# Antibody swaps against holo-[acyl-carrier-protein] synthase

Target, holo-[acyl-carrier-protein] synthase from Phycisphaerae: MTRVIAHGIDLVDVARIEKSLTDHGQRFIDRCFTQQEAEYAQSAKAPRDIERFAARFAAKEAVLKSLGTGWASGIAWTDVEVRRLPSGVPTIHVSGKAAEIAQGLGITEFHLSLSHTPTQAMASVIACGPA

Starting antibody Fv, numbered sequentially along each chain: VH: QVQLVQSGAEVKKPGSSVKVSCKASGGDFYLYAMHWVRQAPGQGLEWMGGIDPLFMAQDYNQRFKGRVTITADESTSTAYMELSSLRSEDTAVYYCARQSDKNDRFGLLEYWGQGTLVTVSS VL: DIVMTQTPLSLSVTPGQPASISCRSSQSLLSSNGKNYLHWYLQKPGQSPQLLIYFDSNRASGVPDRFSGSGSGTDFTLKISRVEAEDVGVYYCMQSLQSPPTFGQGTKLEIK

The predicted pose of the binder on its target:
Amino acid sequence: MTRVIAHGIDLVDVARIEKSLTDHGQRFIDRCFTQQEAEYAQSAKAPRDIERFAARFAAKEAVLKSLGTGWASGIAWTDVEVRRLPSGVPTIHVSGKAAEIAQGLGITEFHLSLSHTPTQAMASVIACGPA
Amino acid sequence: QVQLVQSGAEVKKPGSSVKVSCKASGGDFYLYAMHWVRQAPGQGLEWMGGIDPLFMAQDYNQRFKGRVTITADESTSTAYMELSSLRSEDTAVYYCARQSDKNDRFGLLEYWGQGTLVTVSS
Amino acid sequence: DIVMTQTPLSLSVTPGQPASISCRSSQSLLSSNGKNYLHWYLQKPGQSPQLLIYFDSNRASGVPDRFSGSGSGTDFTLKISRVEAEDVGVYYCMQSLQSPPTFGQGTKLEIK
Repeated sequence: MTRVIAHGIDLVDVARIEKSLTDHGQRFIDRCFTQQEAEYAQSAKAPRDIERFAARFAAKEAVLKSLGTGWASGIAWTDVEVRRLPSGVPTIHVSGKAAEIAQGLGITEFHLSLSHTPTQAMASVIACGPA
Repeated sequence: QVQLVQSGAEVKKPGSSVKVSCKASGGDFYLYAMHWVRQAPGQGLEWMGGIDPLFMAQDYNQRFKGRVTITADESTSTAYMELSSLRSEDTAVYYCARQSDKNDRFGLLEYWGQGTLVTVSS
Repeated sequence: DIVMTQTPLSLSVTPGQPASISCRSSQSLLSSNGKNYLHWYLQKPGQSPQLLIYFDSNRASGVPDRFSGSGSGTDFTLKISRVEAEDVGVYYCMQSLQSPPTFGQGTKLEIK
């Protein structure tokens, strides 16, 4: 039996991500996304690659909101990784400081839903742990 | 080469506000957090807060909550710290410090401005 | 907040002699990733602070190898094997494990 510990939601303009990619290139990618996330996003042709980046960005924001912590404690964007199950269903993996905070809150799993249009990406995250 | 240049010294009366600027060059302003640390005369260092443009979020030391506002303007590569309702004990040197972009010490306060003396006296 | 306590608060050292500064935290700074989130800064007279040691024992760029950090959990030490005149200033330990980051009171190092 699991219980809901926290919920986070985030909405990201695709144009914001496109501007960041245009203005900062690989440095933006390296600071915000894991290698696996970048490879998945870039395997698609424009504009789907940008939409994939935006979805991952929204997911990271939603996870950080669900943790309810100040960022100055050392959370990196790459502490949160969107992965894909063999089925294609997206999942969340946390590492580093984000994992420490999640453990302290009793969180053992995150449930992720992603949706997007050409102009916006949205992520919803439910953080759960044992009852 | 990351450089941080702060606005000049200020003399303020109790109850007023001060806004200190920190202009960054030599790096990607948008990608890295900017922090503010103060040092009262003859005293140690105290973290006040910071802003991370990628998170579009501030984080504040609760000791200053309600009095400090930290903002950033990417178009000018400038961060600002505004402290309101000034008291004599707010007399201090105010530093901006940008987080490290080096992988082995990411997030640590590595690049520092020259400091801005704010004197609060009646 | 995590309280950082430095000892001694002041140190007067003959050039060429060793110096040791202790820092104790009110709770463990060891992360599950195996790192101690304890760092050392030096503020030379009239200058801004500069990063000296990060994650307990790693020297920042350009820091001479006579500086070394060690410790674990709640007790940390900065050592200078042979103090030189350029080492004068105030040394601060700082934790970055939790927000707000907090500093020790500082240890002023002077030359006899």

All structures and changes in binding described here are computed predictions, not measurements.

1. What happens on swapping heavy-chain leucine 54 to isoleucine and light-chain leucine 97 to serine? Leu54 lies against target Phe28 and Cys32, and its backbone hydrogen-bonds to Arg16. The Leu97 backbone bonds to target Lys97.

Prediction: The mutant outperforms the starting design in silico and becomes the incumbent, the design on which further swaps are made. Ile54 adds target Arg31 and Phe57 to its contacts, and Ser97 adds a side-chain hydrogen bond to target Lys97. Either the broader packing or the polar bond could be responsible.

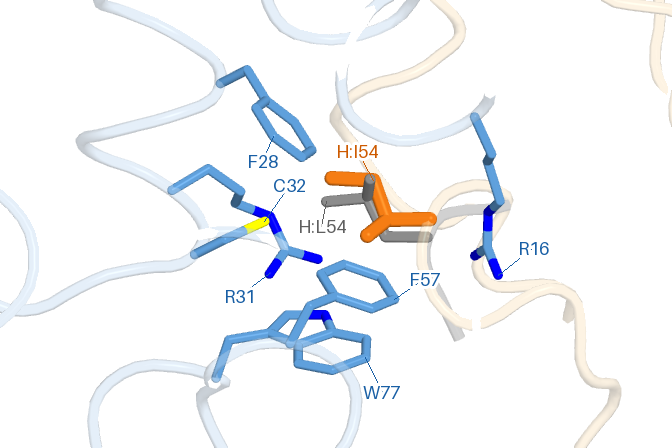
Heavy-chain leucine 54 to isoleucine, with the old side chain gray, the new one orange and target residues, including Phe28, Arg31, Cys32 and Phe57, blue. Here and below, any dashes link polar atoms that lie close in one sampled model; the description keeps to bonds found in a majority of the models.

2. Heavy-chain Phe55 touches target Glu61 and Trp77, while light-chain Tyr37 has no lasting contact. How does swapping phenylalanine 55 to alanine and tyrosine 37 to tryptophan fare?

Prediction: The pair comes out ahead, and both swaps are kept. Ala55 still meets target Trp77, Trp37 reaches target Gly74 and Lys97, and heavy-chain Arg105 gains a salt bridge to target Asp79. Less crowding at 55 or the larger ring at 37 may explain the gain.

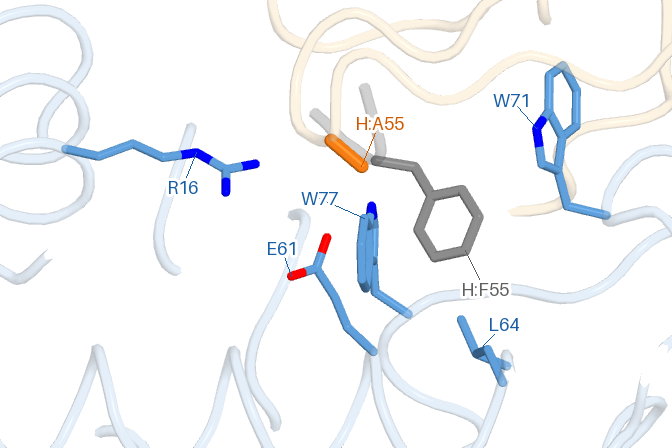
Heavy-chain phenylalanine 55 to alanine, with target Glu61, Leu64, Trp71 and Trp77.

3. Heavy-chain Asp28 forms a salt bridge with target Arg27, and heavy-chain Tyr30 rests on target His24. What follows from aspartate 28 to glycine with tyrosine 30 to tryptophan?

Prediction: By the model, this mutant is far less likely to bind than the incumbent. Trp30 keeps the His24 contact, but Gly28 only grazes Arg27. The lost charge pair, a looser loop or the bulkier ring could each contribute.

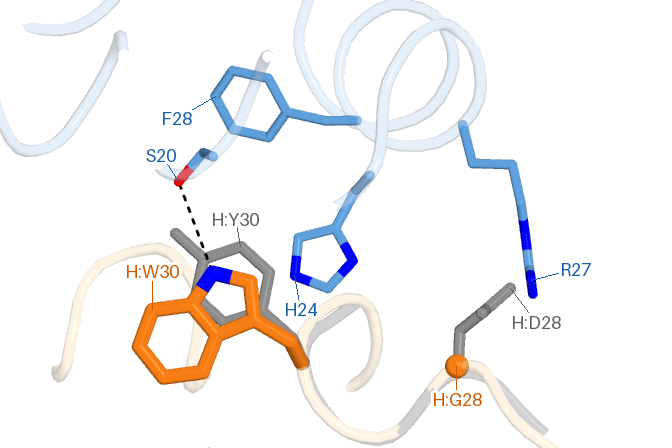
Heavy-chain tyrosine 30 to tryptophan and aspartate 28 to glycine, with target His24 and Arg27.

4. Heavy-chain Ile54 sits against target Phe28 and Arg31. What does isoleucine 54 to glutamine do?

Prediction: It is predicted to destabilize the complex greatly, so Ile54 stays. Gln54 leaves both partners and touches target Phe57 instead. A polar amide is probably a poor substitute for hydrocarbon against an aromatic ring and the nonpolar stem of an arginine.

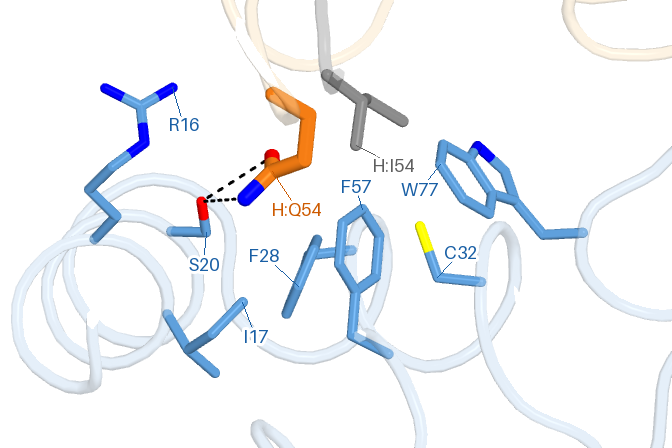
Heavy-chain isoleucine 54 to glutamine, with target Phe28, Cys32 and Phe57.

5. Light-chain Ser32 touches target Glu100 and hydrogen-bonds to it through both backbone and side chain. How does serine 32 to isoleucine compare?

Prediction: The mutant outperforms the incumbent in silico and replaces it. Ile32 gives up the side-chain bond but keeps the backbone bond and the packing. It may cover more of the glutamate's nonpolar stem, though no new contact explains the gain.

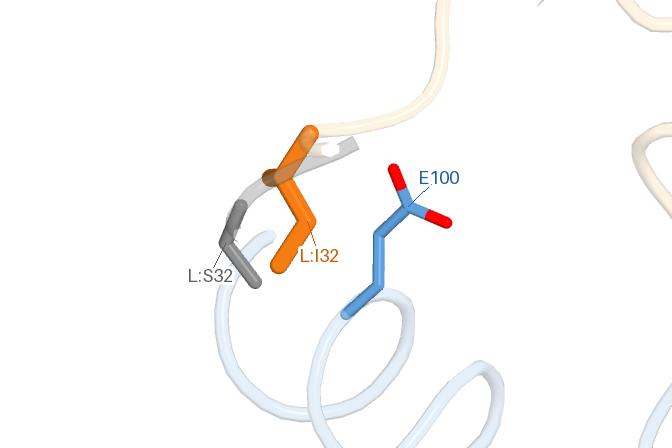
Light-chain serine 32 to isoleucine, with target Glu100.

6. What if heavy-chain glycine 50 to valine accompanies heavy-chain alanine 55 to tyrosine? Gly50 hardly reaches target Trp71. Ala55 nestles against target Phe57 and Trp77, with a backbone hydrogen bond to Arg16.

Prediction: This pair falls far behind and is dropped. Val50 now meets target Trp71, while Tyr55 adds target Glu61 but loses the Arg16 bond. Heavy-chain Ala33 also loses its Trp71 contact. Extra bulk at either position plausibly displaces the loop.

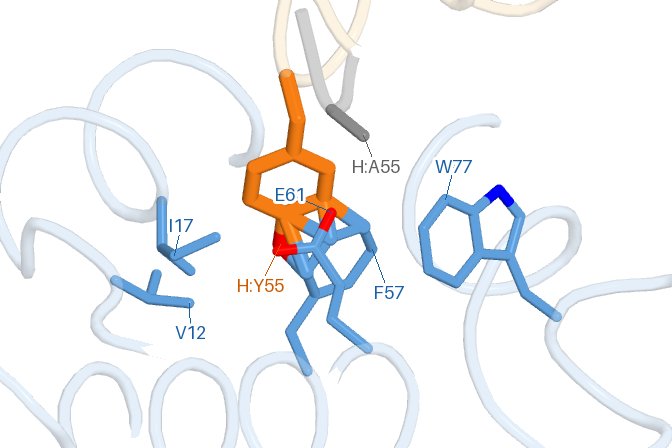
Heavy-chain alanine 55 to tyrosine, the old binder overlaid on the new pose, with target Phe57, Glu61 and Trp77.

7. Heavy-chain Asp52 forms a salt bridge with target Arg31, touches Trp71 and hydrogen-bonds to Trp77. What is the effect of aspartate 52 to alanine?

Prediction: The mutant underperforms in silico, and Asp52 is retained. Ala52 keeps only the Trp71 contact. The likely cost is the missing carboxylate, which complements both a positive charge and a hydrogen-bond donor on the target.

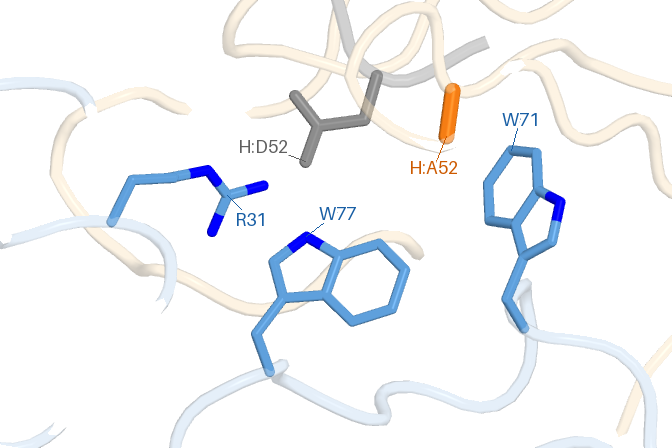
Heavy-chain aspartate 52 to alanine, with target Arg31, Trp71 and Trp77.

8. Heavy-chain Ala55 contacts target Phe57 and Trp77, and its backbone bonds to Arg16. How does alanine 55 to methionine fare?

Prediction: Binding becomes much less likely, by the model, and the incumbent stands. Met55 lies against target Leu64, Trp71 and Trp77, giving up Phe57 and Arg16, while heavy-chain Asp52 loses its bond to Trp77. The long side chain seems to need a different seat, disturbing its neighbors.

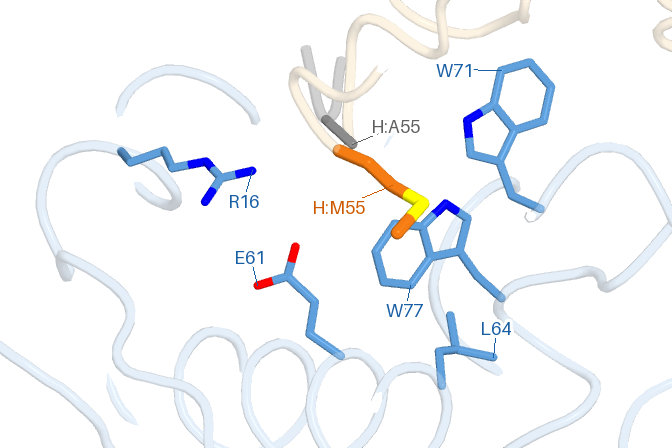
Heavy-chain alanine 55 to methionine, the old binder overlaid on the new pose, with target Leu64, Trp71 and Trp77.

9. What comes of heavy-chain tyrosine 30 to serine with heavy-chain aspartate 59 to tyrosine? Tyr30 leans on target His24 and Arg27, hydrogen-bonding to the latter. Asp59 touches target Gly70 and Trp71 and bonds to the backbone of Trp71 and Ala72.

Prediction: The swaps are predicted to destabilize the complex severely, and neither is kept. Ser30 scarcely reaches Arg27. Tyr59 still touches Trp71 but trades the backbone bonds for one to target Glu61. Losing either the ring at 30 or the hold on the target loop could account for this.

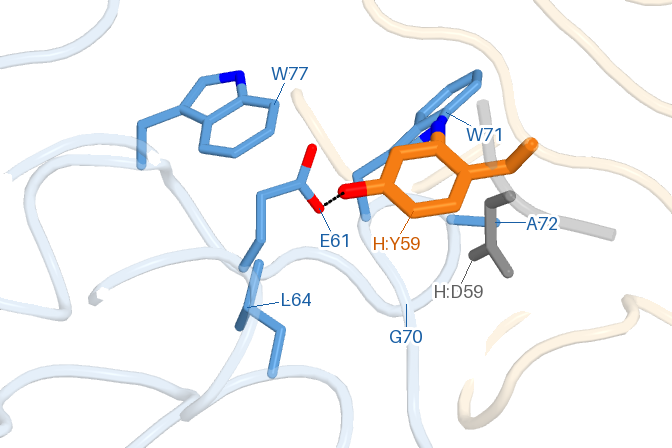
Heavy-chain aspartate 59 to tyrosine, with target Glu61, Gly70, Trp71 and Ala72.

10. Heavy-chain Tyr30 engages target His24 and Arg27, and the backbone of light-chain Ser97 bonds to target Lys97. What about tyrosine 30 to phenylalanine with serine 97 to glutamate?

Prediction: The mutant comes out far behind the incumbent. Lacking a hydroxyl, Phe30 leaves Arg27 and lies on target Ser20, His24 and Phe28. Glu97 gains a salt bridge to Lys97 but sits near the similarly charged target Glu100. Heavy-chain Asp52 also loses its polar links to target Arg31 and Trp77. Those losses, or the repulsion, may outweigh the new bridge.

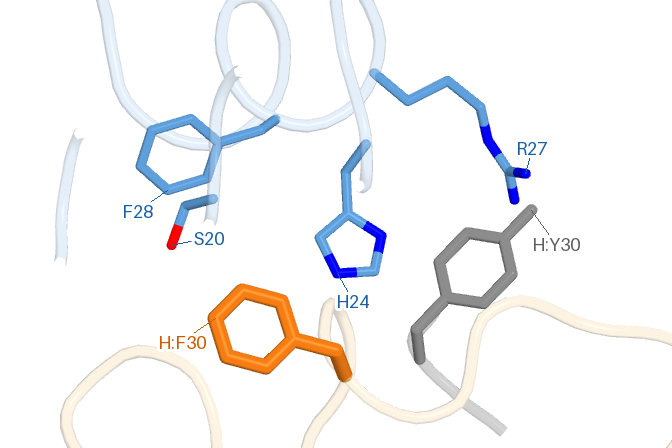
Heavy-chain tyrosine 30 to phenylalanine, with target Ser20, His24, Arg27 and Phe28.

11. How do heavy-chain phenylalanine 106 to aspartate and light-chain serine 99 to alanine perform together? Phe106 brushes target Trp71 and Ala72. Ser99 touches target Thr69 and Gly70, with a backbone bond to Thr69.

Prediction: They underperform in silico and are set aside. The binder shifts on the target, Asp106 finds no steady partner, and Ala99 moves to target Ala72, its backbone bonding to Ser73. Either a charge near nonpolar surface or the lost serine contacts might drive the shift.

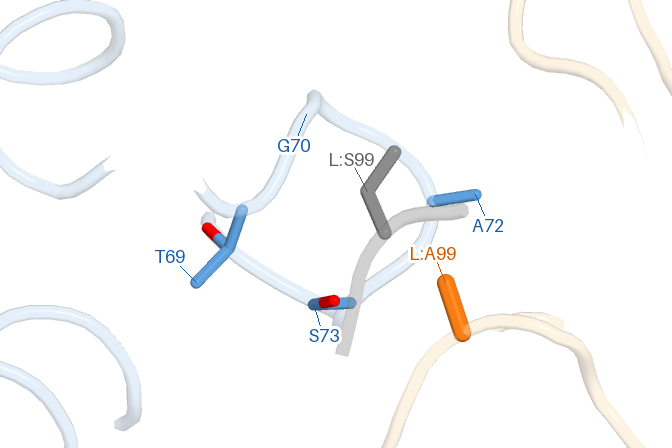
Light-chain serine 99 to alanine, with target Thr69, Gly70, Ala72 and Ser73.

12. Heavy-chain Ala57 rests on target Trp77, while heavy-chain Arg105 just grazes target Ala76. What results from alanine 57 to glycine with arginine 105 to tyrosine?

Prediction: The model makes this mutant far less likely to bind, leaving the incumbent in place. Gly57 exchanges the Trp77 contact for a backbone bond to target Trp71, and Tyr105 touches target Gly74. Heavy-chain Asp52 loses its bridge to target Arg31. That loss and the missing methyl group may matter, but neither swap is tested alone.

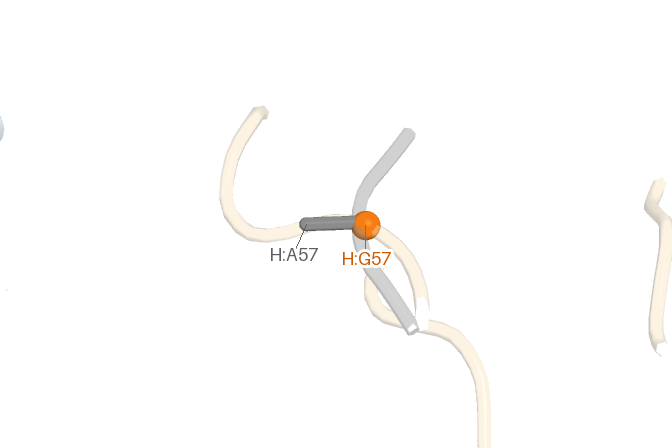
Heavy-chain alanine 57 to glycine, the old binder overlaid on the new pose, with no target residue near enough to draw.

13. Heavy-chain Ala55 meets target Phe57 and Trp77 and bonds through its backbone to Arg16. What does alanine 55 to valine bring?

Prediction: The swap is predicted to stabilize the complex and joins the incumbent. Val55 preserves those contacts and adds target Phe28 and Cys32. Its short, branched side chain probably fills spare hydrophobic space without the relocation seen with methionine.

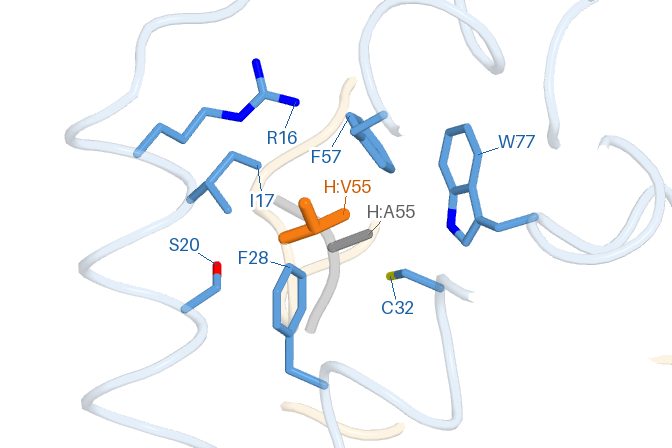
Heavy-chain alanine 55 to valine, with target Arg16, Phe28, Cys32, Phe57 and Trp77.

14. What happens with heavy-chain isoleucine 54 to aspartate and heavy-chain glutamine 99 to serine? Ile54 now lies among target His24, Arg27, Phe28 and Arg31, its backbone bonded to Ser20. Gln99 makes only glancing contact with target Arg31.

Prediction: The pair comes out behind and is not kept. Ser99 has no stable contact, while Asp54 gains salt bridges to both arginines and a hydrogen bond to His24. These may not repay the cost of stripping water from a carboxylate beside Phe28, although the swap at 99 could also contribute.

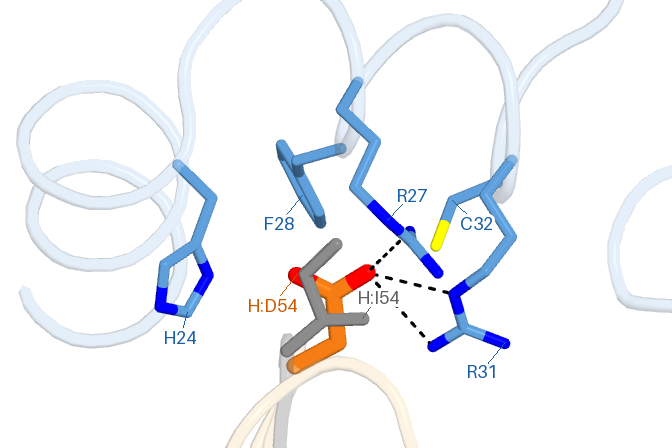
Heavy-chain isoleucine 54 to aspartate, with target His24, Arg27, Phe28 and Arg31.

15. Light-chain Ser97 hydrogen-bonds to target Lys97. How does serine 97 to tyrosine compare?

Prediction: The mutant is about level with the incumbent in silico, so serine stays. Tyr97 lies along the lysine and bonds to it through the backbone, apparently an even trade.

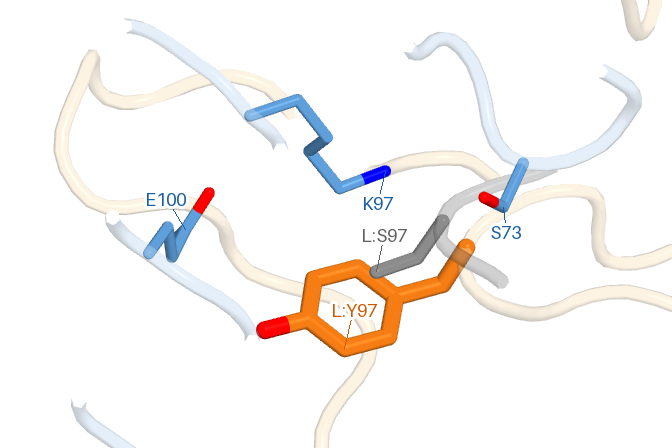
Light-chain serine 97 to tyrosine, with target Ser73, Lys97 and Glu100.

16. Heavy-chain Ile54 contacts target Ser20, His24, Arg27, Phe28 and Arg31, and heavy-chain Phe106 now presses on target Arg31, Trp71 and Ile75. What follows from isoleucine 54 to valine with phenylalanine 106 to leucine?

Prediction: The mutant underperforms by a wide margin in silico and is discarded. Val54 touches only target Phe57, and Leu106 only target Trp71. Both remain hydrophobic, which suggests that size and shape matter at one or both sites.

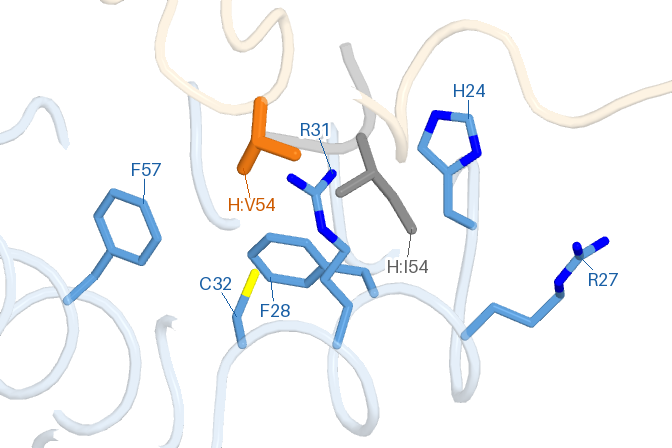
Heavy-chain isoleucine 54 to valine, with target His24, Phe28, Arg31 and Phe57.

17. Light-chain Ile32 rests against target Glu100 and bonds to it through the backbone. What is the effect of isoleucine 32 to arginine?

Prediction: Binding is about equally likely, by the model, and Ile32 remains. Arg32 keeps both interactions and adds a hydrogen bond to target Gln103, but no salt bridge to Glu100. Losses elsewhere, including the bond from light-chain Ser97 to target Lys97, may offset the addition.

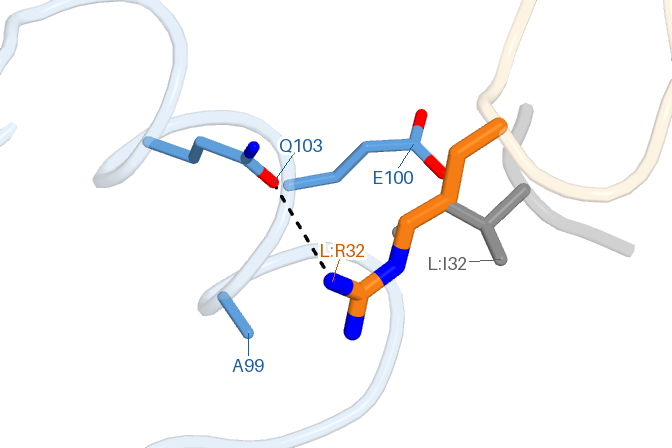
Light-chain isoleucine 32 to arginine, with target Ala99, Glu100 and Gln103.

The best design overall is mutant 13, which comes out far ahead of the start in the prediction. It carries heavy-chain Ile54 and Val55 and light-chain Ile32, Trp37 and Ser97, and its interface is modelled with confidence.

Final sequence: VH: QVQLVQSGAEVKKPGSSVKVSCKASGGDFYLYAMHWVRQAPGQGLEWMGGIDPIVMAQDYNQRFKGRVTITADESTSTAYMELSSLRSEDTAVYYCARQSDKNDRFGLLEYWGQGTLVTVSS VL: DIVMTQTPLSLSVTPGQPASISCRSSQSLLSINGKNWLHWYLQKPGQSPQLLIYFDSNRASGVPDRFSGSGSGTDFTLKISRVEAEDVGVYYCMQSSQSPPTFGQGTKLEIK

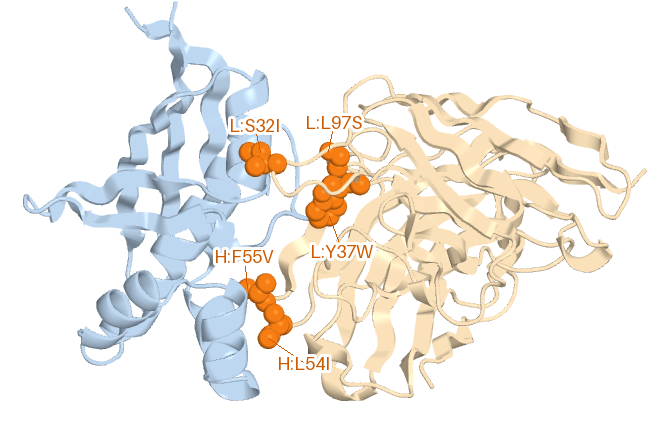
The final complex, with the target pale blue, the binder pale orange and side chains that differ from the start as orange spheres.

What does this target want from a binder? The predictions favor a closely fitted hydrophobic pair in the second heavy-chain binding loop: isoleucine at 54 against the target helix from His24 to Arg31, and compact valine at 55 among target Phe28, Cys32, Phe57 and Trp77. They also favor heavy-chain aspartate at 52, linking target Arg31 and Trp77. Heavy-chain Tyr30, Ala57, Asp59 and Phe106 and light-chain Ser99 look worth keeping, though that evidence comes from paired swaps.

On the light chain, the predictions accept isoleucine or arginine at 32 beside target Glu100, and serine or tyrosine at 97 beside target Lys97. Tryptophan at 37 reaches target Gly74, but its own contribution is untested. On the heavy chain, they disfavor glutamine and possibly aspartate or valine at 54, long or bulky side chains at 55, and removal of the carboxylate at 52. Added salt bridges do not guarantee better predicted binding when existing contacts are disturbed.